Mutating a helical minibinder against peptidyl-tRNA hydrolase

A phenylalanine on a helix of the target, peptidyl-tRNA hydrolase, marks this binding site, with glutamates beside it and a loop nearby. The binder is a 75-residue miniprotein that meets this surface with two helices. All effects on binding described here come from a model that predicts structures, and neither they nor the structures were measured.

Target sequence: MKQVIVMRADLNMGRGKIAAQACHGSLGSFKKADIRKIKEWEFEGEKKVVLKANSLQELFEIFELVKAADLPNYLVRDAGHTEIPSSTVTCLGIGPDDDEKIDKITQDLKLLK

Starting binder sequence: SKHLSKKNKKIIKALEKPIKKLEDKMMKVIVKIRKSSKNKSKNNLKYRKYLKGRLSILVRQIKTLDGQVKAIRAA

In silico complex, binder last:
Amino acid sequence: MKQVIVMRADLNMGRGKIAAQACHGSLGSFKKADIRKIKEWEFEGEKKVVLKANSLQELFEIFELVKAADLPNYLVRDAGHTEIPSSTVTCLGIGPDDDEKIDKITQDLKLLK
Amino acid sequence: SKHLSKKNKKIIKALEKPIKKLEDKMMKVIVKIRKSSKNKSKNNLKYRKYLKGRLSILVRQIKTLDGQVKAIRAA
């Protein structure tokens, strides 16, 4: 069992922003996951992998595949913490679910370094 | 965090809906490109080339509007 977060690396977000957006993706995807898979994932140590997408197009290609595979997921938009909400897509949370199902979609993505 | 002027807030707000509409169109084109990948007919190859051209245009349009929002927020 694992959870994957796909970050928009092309946005050049600061470290704190990346962390906050990844938390939104993790929590949003978790709330949609199967309870039995959540329990297994929690027992195994809540494995999380953070990958990168280099464009909105690349992120949307992954998002389409994830939805077509009926995987738990959450698309994060930046709230901005300003008086005007931002609509910028920042990341995608996927899972927790079976490693093999997630890897089939995400295996060609690089780690966020 | 910066405090945006009322004029700049209005401009950013006006850009959000067009950006989201373009993103929705882009997603629909991405779906069509994937769903047409197995058909190797000459007509379908032409259709796929058309779809990829539409995708490129949508990518540029979104990038332009997103750049305007970022410029306003940075000012």
């Amino acid at each position: 069992m694992k959870q994957v977060i796909v970050m928009r690396a092309d946005l050049n977000m600061g470290r704190g922003k990346i962390a906050a957006q990844a938390c939104h993706g993790s929590l949003g995807s978790f709330k949609k996951a199967d309870i039995r898979k959540i329990k297994e994932w929690e027992f195994e140590g809540e494995k999380k992998v953070v990958l990168k997408a280099n464009s909105l197009q690349e992120l949307f290609e992954i998002f389409e595949l994830v939805k077509a595979a009926d995987l738990p997921n959450y698309l994060v938009r930046d709230a901005g913490h300003t008086e005007i909400p931002s609509s910028t897509v920042t990341c995608l949370g996927i899972g927790p679910d079976d490693d093999e199902k997630i890897d089939k979609i995400t295996q060609d993505l690089k780690l966020l370094k | 965090s910066k405090h945006l002027s009322k004029k700049n807030k209005k401009i950013i707000k006006a850009l959000e809906k067009p950006i989201k509409k373009l993103e929705d169109k882009m997603m629909k084109v991405i779906v069509k490109i994937r769903k047409s990948s197995k058909n190797k007919s000459k007509n379908n190859l032409k259709y796929r080339k058309y779809l990829k051209g539409r995708l490129s245009i949508l990518v540029r349009q979104i990038k332009t509007l997103d750049g305007q929002v970022k410029a306003i927020r940075a000012a």

At the start, Glu23, Met26, Met27 and Ile30 of binder helix 1 surround target Phe60. Binder Lys9, Glu23 and Arg34 form salt bridges with target Glu83, Arg77 and Glu64, respectively, while helix 2 rests against target Leu56 and Gln57. Each variant is made from, and compared with, the parent sequence, meaning the best design so far.

1. V31A, in helix 1, is predicted to weaken binding and is dropped. Binder Val31 lies against target Glu64, whereas the alanine variant cannot be placed reliably on the target. The two lost methyl groups may be needed to fill this part of the interface.

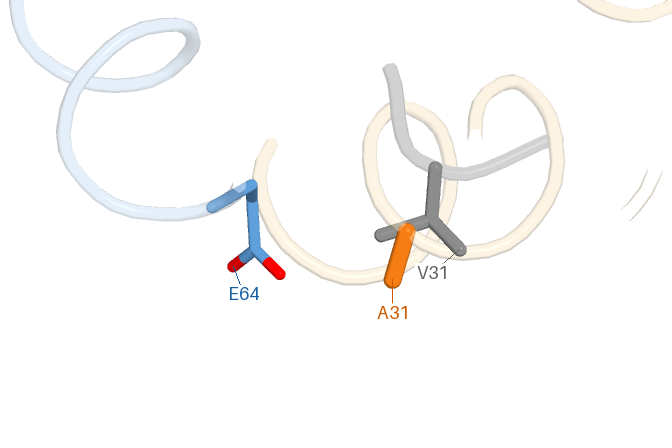
V31A beside target Glu64, with the old side chain in gray, the new one in orange and target residues in blue. The close-ups each come from a single predicted structure, whose polar contacts are dashed; the discussion ignores those that don't recur across predictions.

2. With R34E, in helix 1, predicted binding is much weaker. Binder Arg34 both leans on target Glu64 and forms a salt bridge with it, and the variant has no dependable binding mode. Reversing the charge probably turns attraction into repulsion. The parent sequence stands.

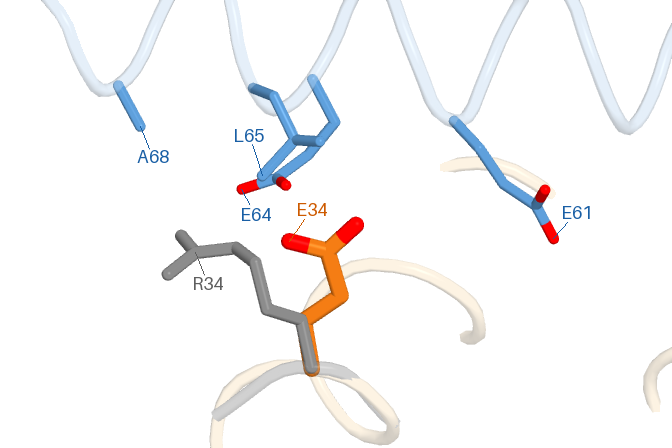
R34E overlaid on the parent pose, with target Glu61, Glu64, Leu65 and Ala68.

3. K63E, in helix 2, is predicted to improve binding greatly and gives the new parent sequence. Binder Lys63 has no lasting target contact, and Glu63 sits near the like-charged target Asp10, so local contacts do not explain the gain. The binder does shift, bringing its Ile19 against target Ser87, and the benefit may come from this new seating.

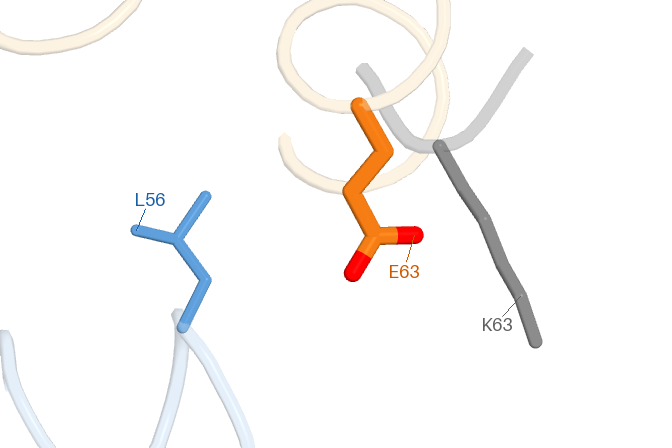
K63E shown with target Leu56.

4. K20R/R73E is expected to help, and both mutations are carried forward. In helix 1, Arg20 shares the lysine's charge conflict with target Arg77 but now also presses against it. In helix 2, Arg73 only skims the target loop, whereas Glu73 meets target Pro85 and hydrogen bonds to Ser86, including its backbone. Either mutation could be responsible, since flat guanidinium groups can stack despite their charge and carboxylates readily accept hydrogen bonds.

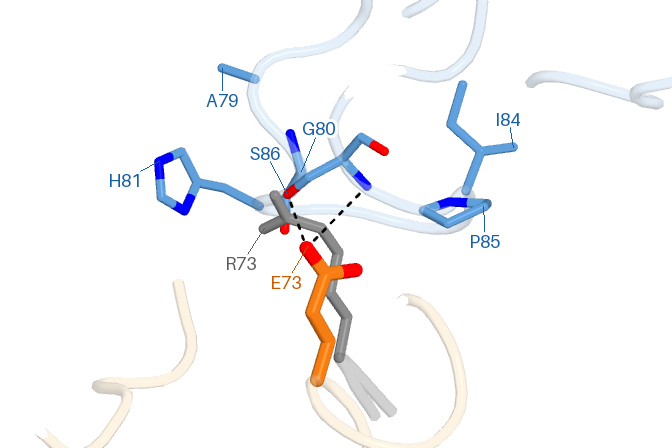
R73E with target Ala79, Gly80, His81, Ile84, Pro85 and Ser86.

5. M27K, in helix 1, is computed to be strongly unfavorable and is discarded. The lysine keeps the methionine's contacts with target Phe60, Phe63 and Glu64 but brings a positive charge near target Lys67. Binder Arg34 also moves onto target Leu65, losing its packing and salt bridge with Glu64. This aromatic patch appears to need a nonpolar partner, and similar length is not enough.

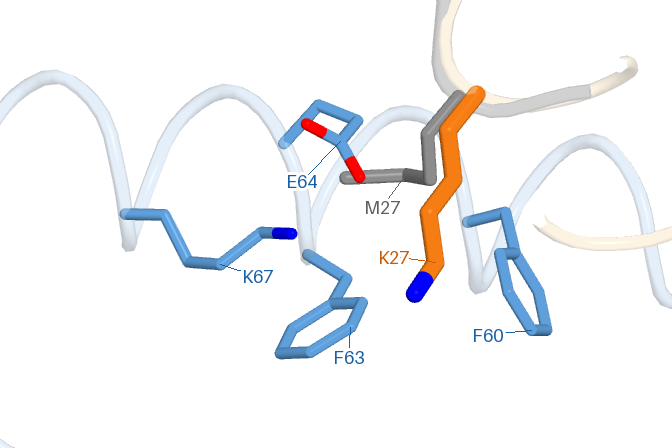
M27K among target Phe60, Phe63, Glu64 and Lys67.

6. The I30M/V59S variant is predicted to bind far more weakly, so the parent sequence stays. Ile30 of helix 1 sits against target Phe60, Glu61 and Glu64, while Val59 of helix 2 just grazes target Gln57. With both replaced, no convincing complex emerges. Flexible methionine may fit less snugly, or serine may remove useful nonpolar bulk, but their effects cannot be separated.

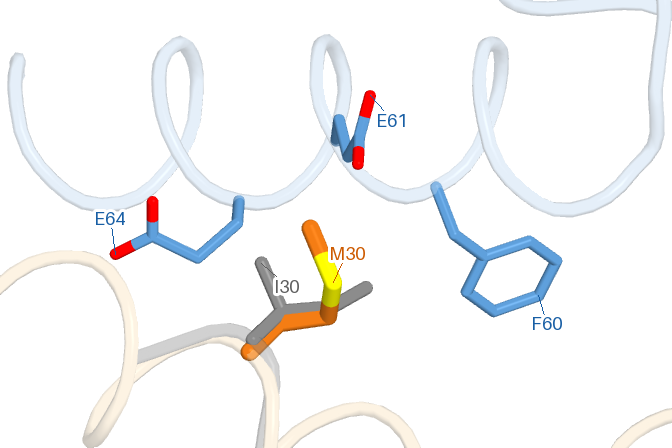
I30M overlaid on the parent pose, with target Phe60, Glu61 and Glu64.

7. R20Q, in helix 1, is expected to hurt binding and is not kept. Glutamine removes the like charge next to target Arg77 but hardly reaches that residue. The packing supplied by binder Arg20 thus seems to outweigh its electrostatic cost.

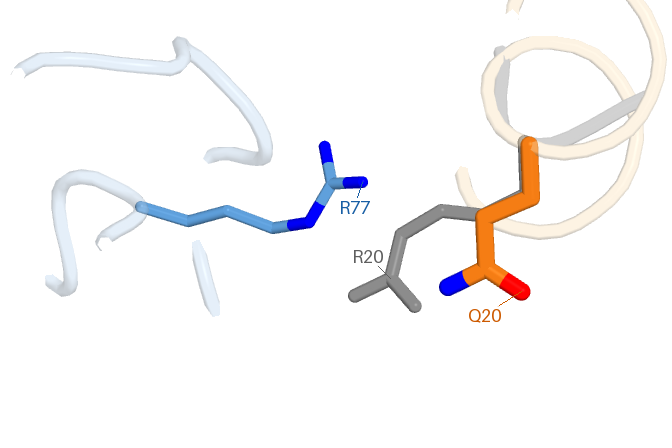
R20Q next to target Arg77.

8. M26W/L55K is predicted to impair binding severely, and neither mutation is retained. In the parent sequence, Met26 of helix 1 contacts target Leu56 and Phe60, and Leu55 of helix 2 contacts target Gln57. The variant's position on the target is uncertain. Tryptophan could crowd the interface, lysine could put a charge where a nonpolar side chain fits, or both.

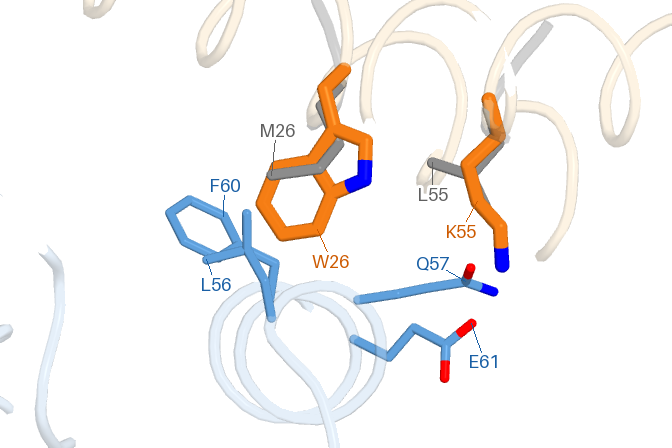
M26W/L55K overlaid on the parent pose, with target Leu56, Gln57, Phe60 and Glu61.

9. E16D, in helix 1, leaves predicted binding about the same and is not adopted. Binder Glu16 only brushes target Ser87, while the shorter Asp16 hydrogen bonds to it. Elsewhere, binder Val59 settles against target Gln57, and binder Glu73 comes near the like-charged target Asp78. These changes may cancel, or each may simply matter little.

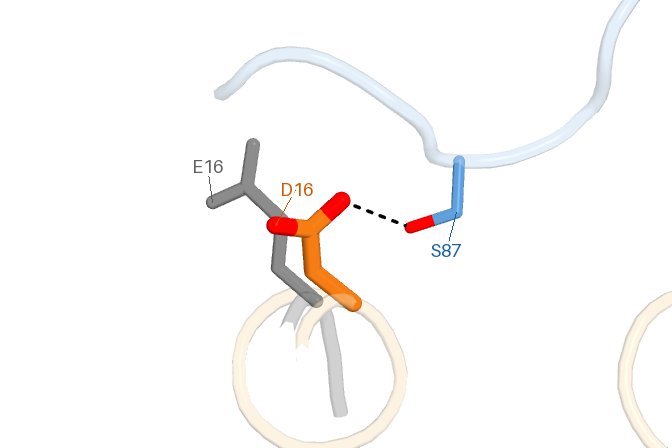
E16D beside target Ser87.

10. For R34N, in helix 1, predicted binding is weaker, and the arginine stays. Binder Asn34 makes only glancing contact with target Glu64 and Leu65, giving up the packing and salt bridge with Glu64. Since even a neutral replacement costs something, arginine's reach and positive charge probably contribute in their own right.

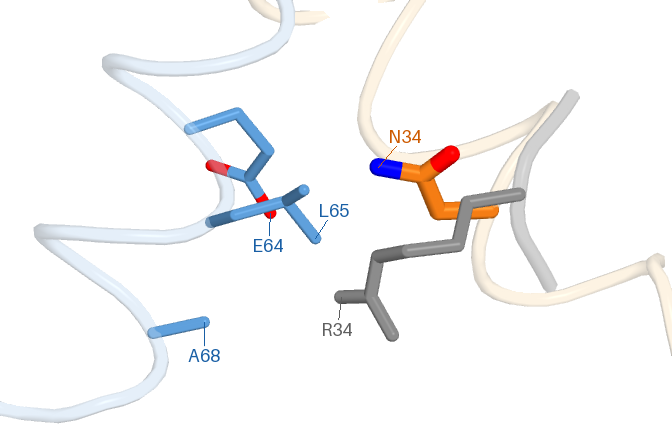
R34N with target Glu64, Leu65 and Ala68.

11. The I30L variant is predicted to bind more tightly and becomes the parent sequence. From helix 1, Leu30 touches target Phe60, Glu61 and Glu64 just as isoleucine does, and binder Val59 now rests on target Gln57. Moving the side chain's branch one carbon outward may let the helices seat better while preserving nonpolar volume.

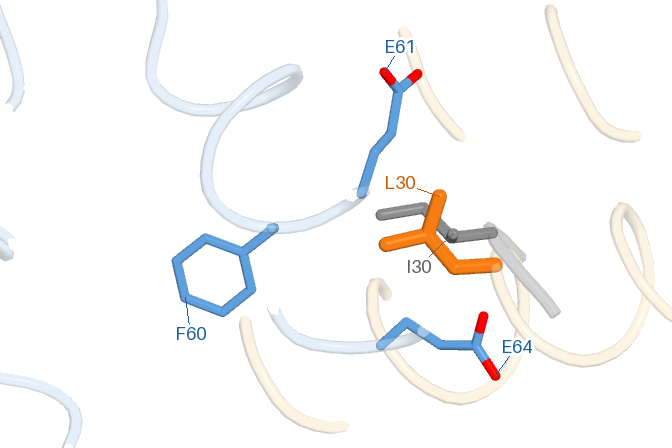
I30L against target Phe60, Glu61 and Glu64.

12. D66L, in helix 2, is computed to be roughly neutral, leaving the parent sequence as it is. Binder Asp66 scarcely meets target Ser87 and Thr88, whereas Leu66 lies against both and against Pro85. Added nonpolar contact on this largely polar stretch of loop apparently earns little.

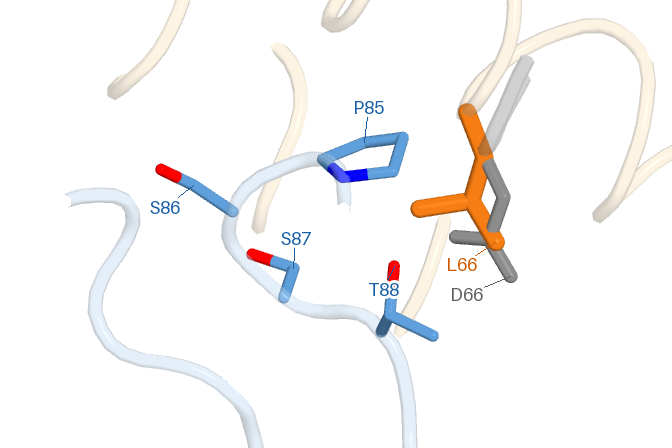
D66L with target Pro85, Ser86, Ser87 and Thr88.

13. M27Q/R34P, both in helix 1, is expected to hurt binding badly and is rejected. The parent's Met27 covers target Phe60, Phe63 and Glu64, and its Arg34 pairs with Glu64, but the variant yields no trustworthy arrangement. Glutamine is polar, and proline both removes the charge and tends to break helices, so either could account for the loss.

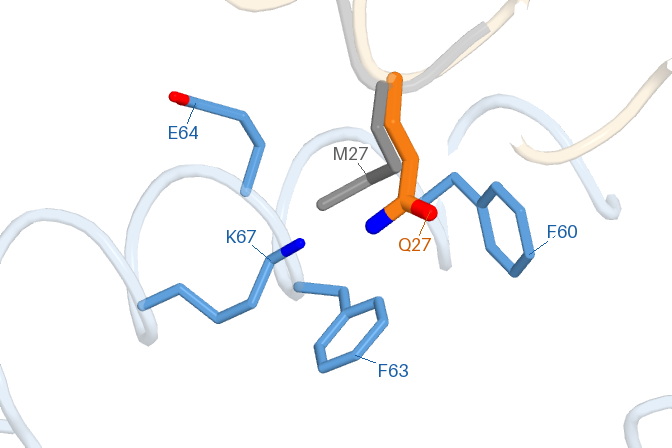
M27Q with target Phe60, Phe63, Glu64 and Lys67.

14. With R34P/E63D, predicted binding is far weaker, and the parent sequence is unchanged. Arg34 of helix 1 bridges to target Glu64, while Glu63 of helix 2 has only marginal contact with target Leu56. The variant cannot be positioned with confidence. Proline is the likelier cause, given the other results at position 34, though position 63 has also proved sensitive.

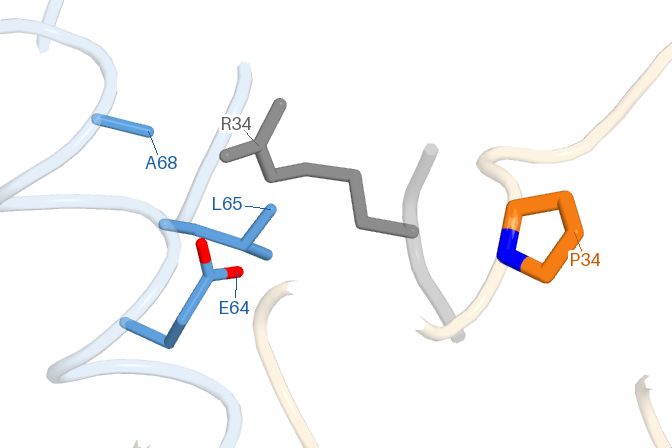
R34P overlaid on the parent pose, with target Glu64, Leu65 and Ala68.

15. E73S, near the end of helix 2, makes no appreciable difference to predicted binding and is not carried forward. In the current parent sequence, Glu73 only lightly touches target Gly80 and Ser86, and Ser73 has no persistent contact. The hydrogen bonds seen in variant 4 therefore look dispensable.

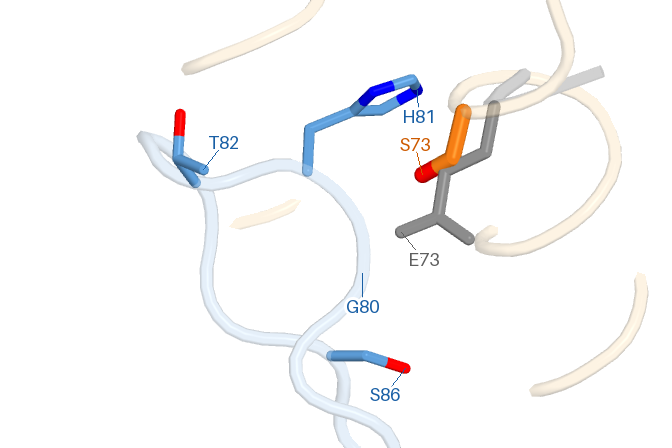
E73S with target Gly80, His81, Thr82 and Ser86.

16. The D66L/K70W variant, mutated in helix 2, is predicted to bind about as well as the parent sequence, which is retained. Leu66 again replaces the aspartate's faint contacts with packing against target Pro85, Ser87 and Thr88. Binder Trp70 lies on target Ile84 and Pro85, whereas Lys70 lies on Thr88. Even this larger nonpolar surface seems to gain nothing from the loop.

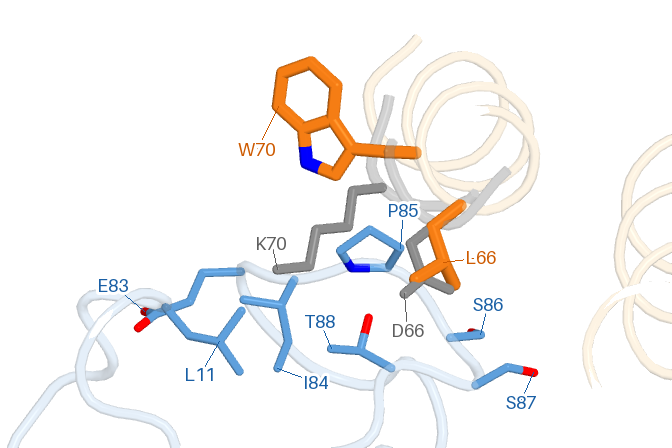
D66L/K70W with target Leu11, Glu83, Ile84, Pro85, Ser86, Ser87 and Thr88.

The best design is variant 11, which carries K20R/I30L/K63E/R73E. It is predicted to bind much more tightly than the starting binder, and its interface is modelled with confidence.

Final binder sequence: SKHLSKKNKKIIKALEKPIRKLEDKMMKVLVKIRKSSKNKSKNNLKYRKYLKGRLSILVRQIETLDGQVKAIEAA

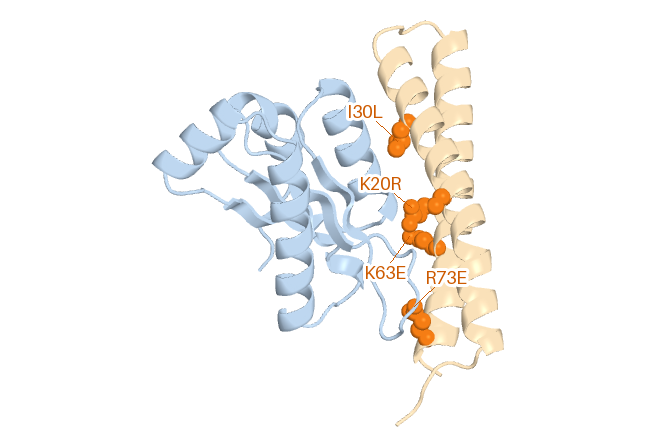
The final complex, with the target in pale blue, the binder in pale orange and side chains that differ from the start as orange spheres.

The predictions favor a binder that covers target Phe60 with medium-sized nonpolar side chains, here Met26, Met27 and Leu30, with leucine preferred to isoleucine at 30. Beside them, target Glu64 is best met by the bulk of binder Val31 and the long, positive Arg34. At target Arg77, binder Glu23 supplies a salt bridge, though it is never varied, and arginine is preferred to glutamine at 20. On helix 2, nonpolar Leu55, Val59 and Ile62 line target Leu56 and Gln57, and glutamate is strongly favored over lysine at 63, perhaps through its effect on the pose.

The predictions disfavor lysine at binder position 27, alanine at 31 and every tested replacement of Arg34. The pairs I30M/V59S and M26W/L55K are also best avoided, although their individual mutations are not resolved. Extra hydrogen bonding or nonpolar bulk against the target loop from binder positions 16, 66 and 70 brings no clear predicted gain.